Designing a minibinder against the bacterial molybdopterin synthase catalytic subunit

The target is the molybdopterin synthase catalytic subunit from bacteria: MDAPHGRDWVMVGDSPLEPEALTRWATRPECGAVVTFCGTARNSSTSEHEIQALEYDTSVELAEDRVRQVISLARSRWPMLGAIAVHHRVGLVRLREPAVVIVVSSPHRAAAYEASQFCIDTVKRCVPMWKREIWEGGSAWSEEAQDLLSVDDVGAGK

The starting binder is: MIRIRKEGNRYRAEVRIRRPDGGEFEVIAKNLTKRQLILLLRFLISKVDDEEDREELERALREVEQ

Folding the sequences together gives this model.
């Protein structure tokens, strides 16, 4: 997938995520900090099975729309941010692979860290994403209900 | 169960439907635009196996699209 020319890069899809490419894309001459967060698949969960893989499913268009709202709110809170990338995997994610990558650049490190944390927390609360856990001999969709908050509500409740 | 309320120019959706592999597929989504609601309903229709749930979702989608 070709990197966009603008400052926002949203992708929800079934291609492997590329944290290094996103980090390079977010590095800008006016920015002295780049923060990269990877949410990766690991072998344990609340289900207490030994996880071998995850599968994510969603309405891609709806998820991308919600991610754009998250980015818009981040930019309103931190007007100095440079580039923001939010990529989420759909389909199969094996152990040690990233399921979500968030990259934020800014002139100085404080805003990059703060906005990166805000983006991942808000994505988890506002973007529809259904997870199936896969183990030897079985699988199950996560038991937790999707309680999708409005992006505006997260801003108010913080 | 499917409950959709129009709140001004936005929508709230509460959906609890049976999954093909057991359990429930539950989502509560606030402040949806009309387009987002349509996308959500179409996605859920593609995932539901129970005929009664599918018919309820399809009815809701038709009403929103009109």

None of these binders has been made or assayed, so every structure and outcome is a computed prediction.

What happens with L40M, at a binder helix position whose leucine rests against target L62? The design ranks about level with the starting binder, which remains the template. Methionine lies against the same target leucine, while a few contacts shift along the binder's strands. Another flexible hydrophobic side chain of similar size seems able to do the same job.

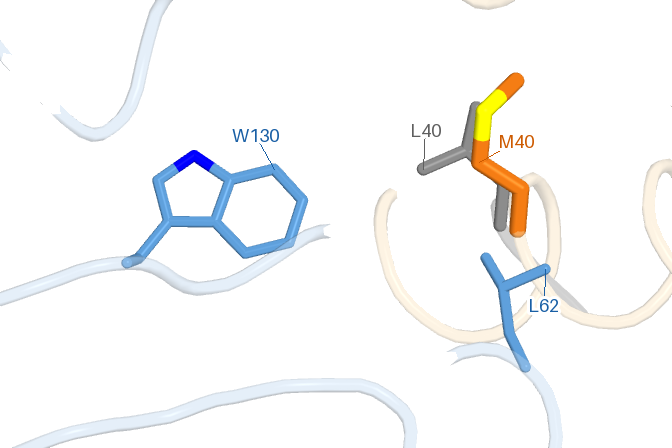
L40M beside target L62 and W130, with the old side chain in gray, the new one in orange and target residues in blue. The close-ups each come from a single predicted structure, whose polar contacts are dashed; the description keeps to bonds found in a majority of the models.

How does F43E/K47L fare, given that binder F43 lies against target D57, T58, S59 and W130, and binder K47 forms a salt bridge with that same D57? The result is a large predicted loss. The binder can no longer be placed reliably on the target. Putting an acid near target D57 while removing a positive partner is plausibly unfavorable, though the two effects cannot be separated.

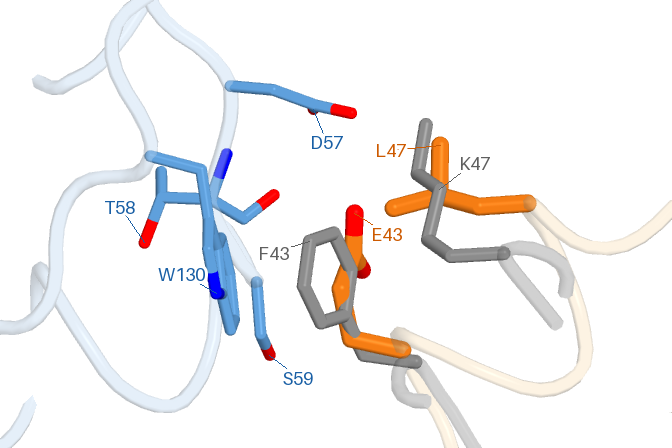
F43E/K47L with target D57, T58, S59 and W130.

What does L40E do to the binder position that meets target L62? It ranks far lower than the template. No dependable binding arrangement emerges, probably because a charged carboxylate is costly to bury against a leucine.

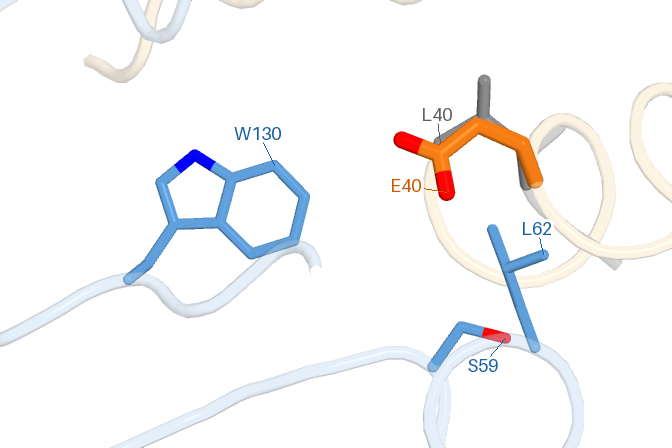
L40E with target S59, L62 and W130.

What about K30L/F43L, where binder K30 pairs its backbone with target L148 and binder F43 covers target D57 to S59 and W130? This is expected to be a much weaker binder. Its position on the target is too uncertain for contacts to be read. Leucine may be a poor stand-in for the broad aromatic ring, but losing the lysine could also be responsible.

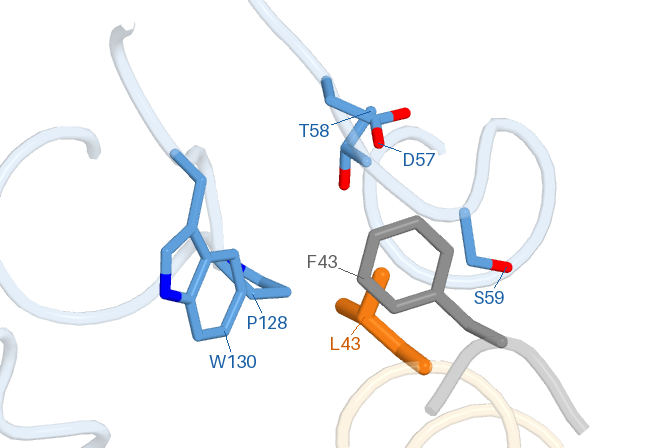
F43L with target D57, T58, S59, P128 and W130.

Binder E26 touches target A145 and pairs its backbone with target Q146, while binder K30 pairs with target L148, so what follows from E26A/K30R? The modelled interface improves, and both substitutions enter the template. Binder A26 keeps the contacts that glutamate made. Binder R30 forms a salt bridge with target D147 and hydrogen bonds to the backbone of target L148, while its own backbone bonds to target R66. Dropping a negative charge and adding a salt bridge may both suit this acidic stretch of the target, but neither substitution is tested alone.

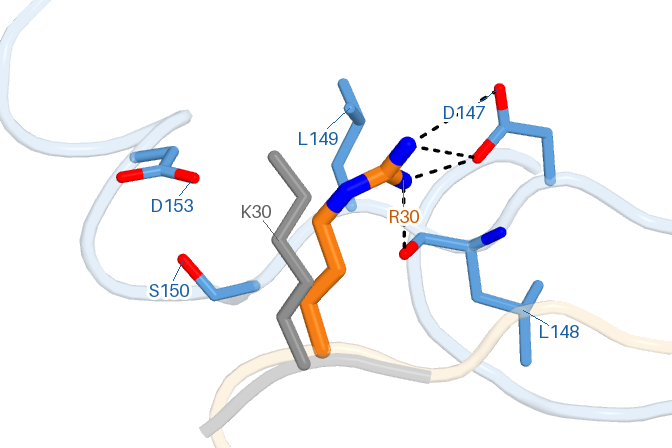
K30R with target D147, L148, L149, S150 and D153.

How does the helix respond to L39I/F43H, with binder L39 lying against target E61 and L62, and binder F43 against target D57 to S59 and W130? The design ranks far lower. Binder H43 hydrogen bonds to target D57 and the T58 backbone but loses target W130, and binder I39 keeps only target E61. The bond from binder Q36 to target Q69 also goes. The new polar contacts apparently fail to repay the lost hydrophobic packing.

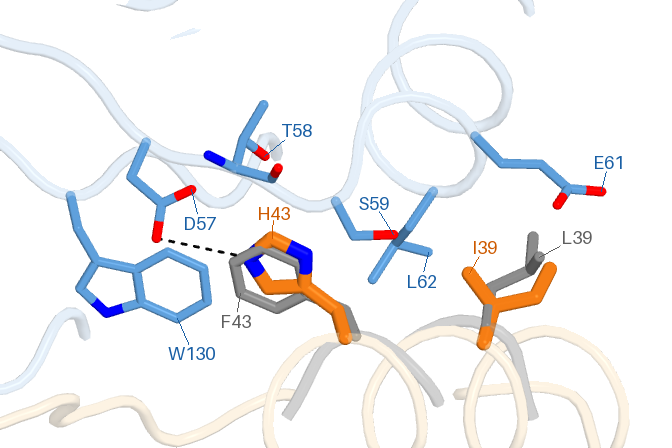
L39I/F43H with target D57, T58, S59, E61, L62 and W130.

What is the effect of R19D, when binder R19 forms a salt bridge with target D57 and leans on target W141? A large predicted loss follows. The aspartate only grazes that tryptophan, and binder D21 loses its hydrogen bond to it. This position likely needs the reach of arginine, its positive charge, or both.

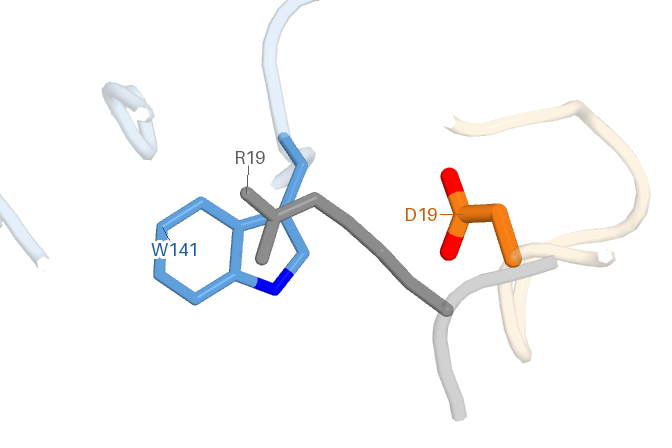
R19D near target W141, with the old binder overlaid on the new pose.

What comes of V27T/L40Y, where binder V27 nestles among target W130, Q146 and L148, and binder L40 meets target L62? The modelled interface deteriorates sharply. Binder T27 retains only target W130, and binder A26 loses target A145, although binder Y40 reaches both target L62 and W130. A hydroxyl in the valine's largely hydrophobic niche, crowding by the tyrosine, or both could be the cause.

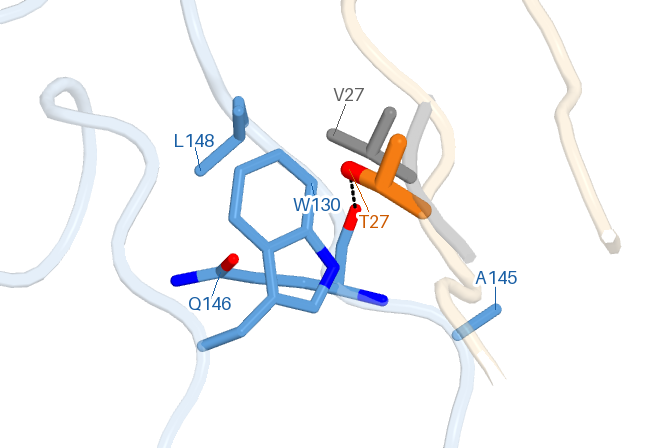
V27T with target W130, A145, Q146 and L148.

What does L32M do at a binder loop position that only brushes target R66? It brings a large predicted gain and joins the template. Methionine itself makes just glancing contact with target L62 and R66, but binder N31 now rests against target D153, and binder Q36 against target R66. The methionine's own contacts do not explain the size of the gain. It may help its neighbors settle onto the target.

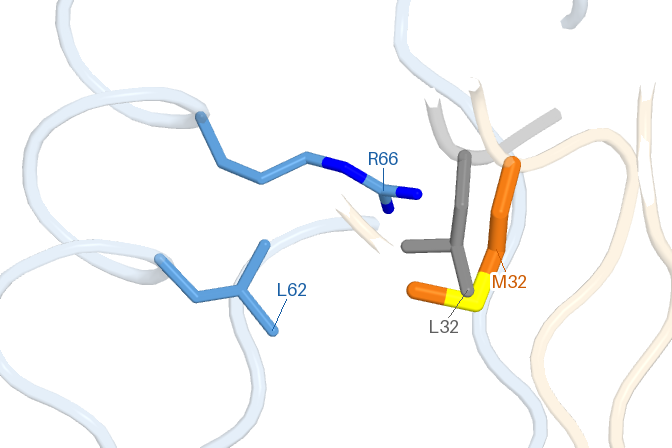
L32M with target L62 and R66.

How does V27L/F43K compare, replacing the binder valine beside target W130, Q146 and L148 and the binder ring over target D57 to S59 and W130? It is expected to be a much weaker binder than the template. Binder L27 keeps the valine's partners. Binder K43 forms a salt bridge with target D57 but misses target W130, while binder K47 loses its own bridge and binder N31 its packing against target D153. The lysine may merely trade one salt bridge for another at the expense of aromatic contact, though the larger residue at position 27 could contribute.

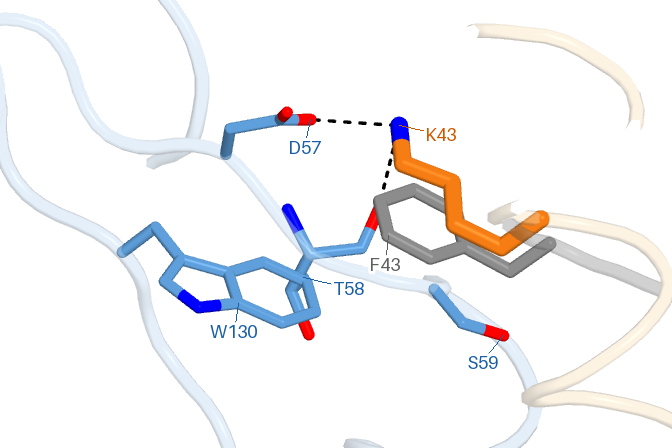
F43K with target D57, T58, S59 and W130.

Binder D21 hydrogen bonds to target W141, and binder Q36 touches target L62 and bonds to target D65, R66 and Q69, so how does D21I/Q36Y fare? It ranks lower. Binder I21 finds no lasting partner. Binder Y36 lies against target L62, D65 and R66 and bonds to the L62 backbone, but the glutamine's hydrogen bonds are gone. Lost polar contacts at either position are a likely cause.

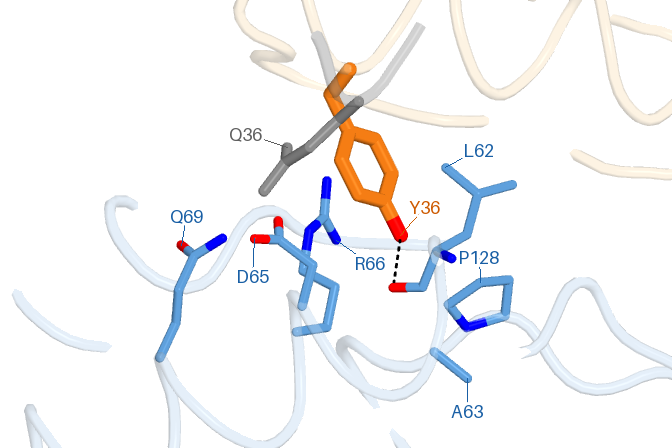
Q36Y with target L62, D65, R66 and Q69 among the surrounding residues.

What happens with N31H/F43N, where binder N31 hydrogen bonds to target S150 and D153 and binder F43 spans target D57 to S59 and W130? The trial gives a predicted loss. Binder H31 holds target D153 but lets go of S150, and binder N43 touches only target S59. Both positions thus engage less of the target. New contacts elsewhere, including a bond from binder K47 to the backbone of target T58, may soften the loss.

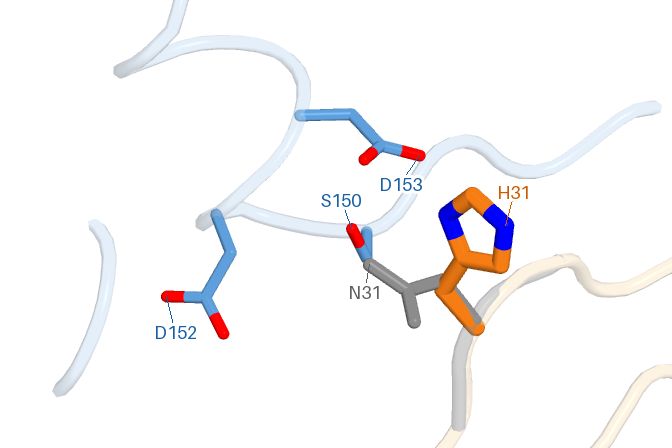
N31H with target S150, D152 and D153.

What if L40Q puts an amide where the binder's leucine meets target L62? The design ranks far below the template. Glutamine still reaches that residue, but contacts shift around binder positions 30 to 32, and binder N31 loses target D153. Since methionine is tolerated here and glutamate is not, the position appears to need nonpolar character as well as contact.

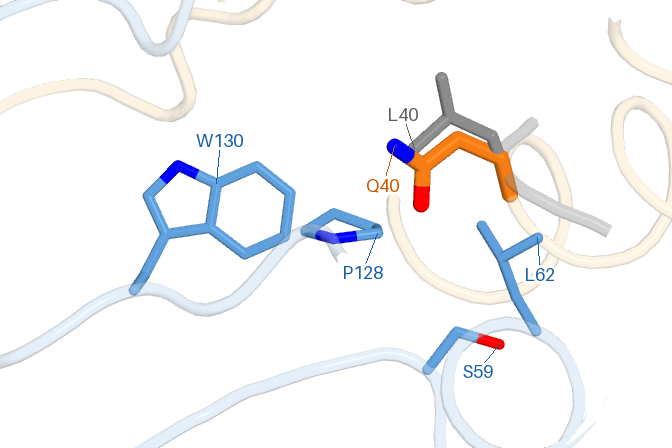
L40Q with target S59, L62, P128 and W130.

How does R16K/F25Y turn out, given that binder R16 only skims target E143 and A145 and binder F25 rests on target W130? Predicted binding is essentially unchanged, and the template stays as it is. Binder K16 makes no stable contact. Binder Y25 keeps target W130 and adds a hydrogen bond to target D57, which binder F43 no longer touches. These gains and losses may simply cancel.

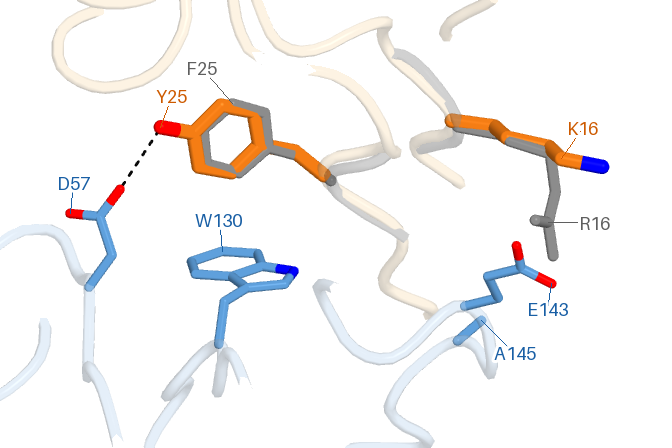
R16K/F25Y with target D57, W130, E143 and A145.

What does A26K do at a binder position that touches target A145 and uses its backbone to bond with target W130 and Q146? It ranks about the same and is not carried forward. Lysine keeps the contacts with target A145 and Q146 and reaches the backbone of target E143. The strand pairing probably matters more here than the added side-chain contact.

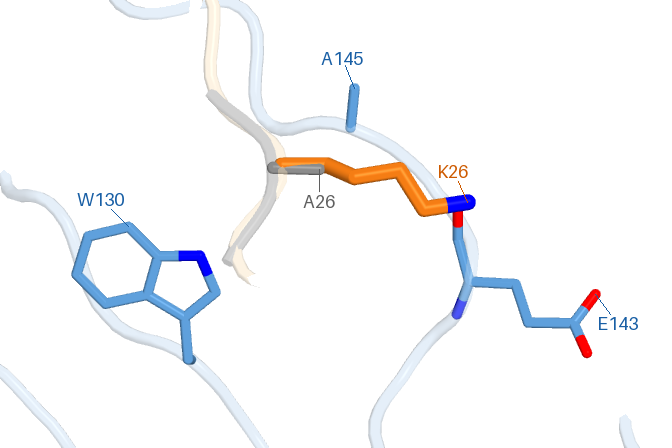
A26K with target W130, E143 and A145.

What results from R19L/F25W, with binder R19 engaging target D57 and W141 and binder F25 lying against target W130? The modelled interface deteriorates greatly. Neither new side chain keeps a steady hold on the target, and binder A26 and N31 lose contacts too. Leucine cannot form the arginine's salt bridge, and tryptophan may be too bulky for a site that accepts phenylalanine or tyrosine, but their shares of the loss are unknown.

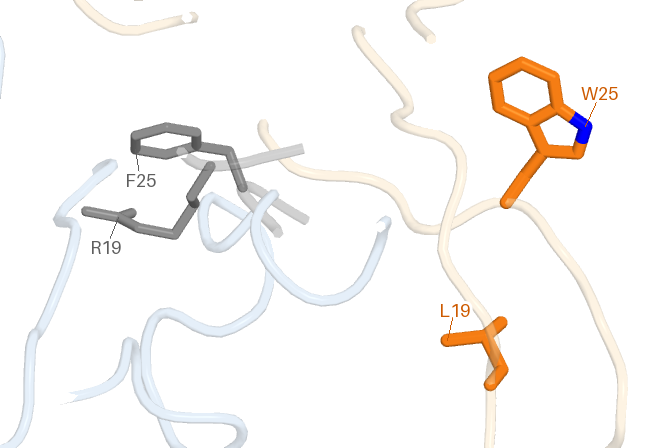
R19L/F25W with the old binder overlaid on the new pose and no target residue near enough to be drawn.

The best design overall carries E26A/K30R/L32M and ranks far higher than the starting binder: MIRIRKEGNRYRAEVRIRRPDGGEFAVIARNMTKRQLILLLRFLISKVDDEEDREELERALREVEQ

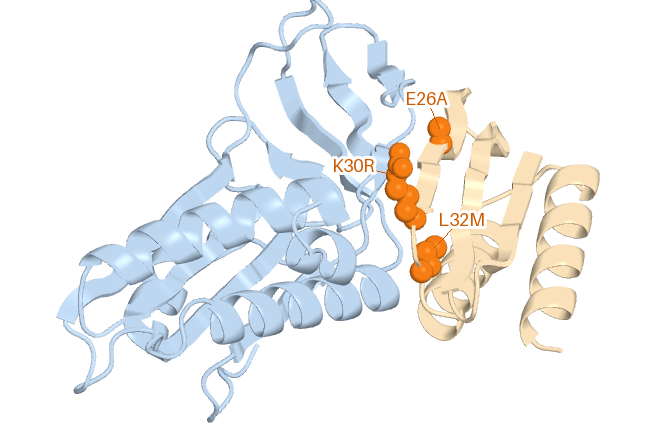
The whole final complex, with the target in pale blue, the binder in pale orange and the side chains of E26A/K30R/L32M as orange spheres.

What does this target want from a binder? The predictions favor a binder strand whose backbone, at positions 26, 28 and 30, pairs with target Q146 and L148. Beside it, binder F25, V27 and F43 gather around target W130, while binder L39 and L40 cover target L62. Position 40 suits leucine or methionine, and position 25 appears to accept phenylalanine or tyrosine. Phenylalanine at 43 and valine at 27 are the safest choices, although every replacement of them comes with a second substitution. Methionine at 32 is strongly favored despite its slight direct contact, and alanine at 26 with arginine at 30 is favored as a pair.

Around this core, the predictions favor positive binder side chains facing the target's acids: R19 and K47 at target D57, R35 at target E61 and D65, R30 at target D147, and R10 at target D152. Binder D21, N31 and Q36 supply hydrogen bonds worth keeping. The clearest things to avoid are an acid or amide at binder position 40 and an acid at 19. The paired substitutions also argue against giving up packing on target W130 in exchange for a new polar contact.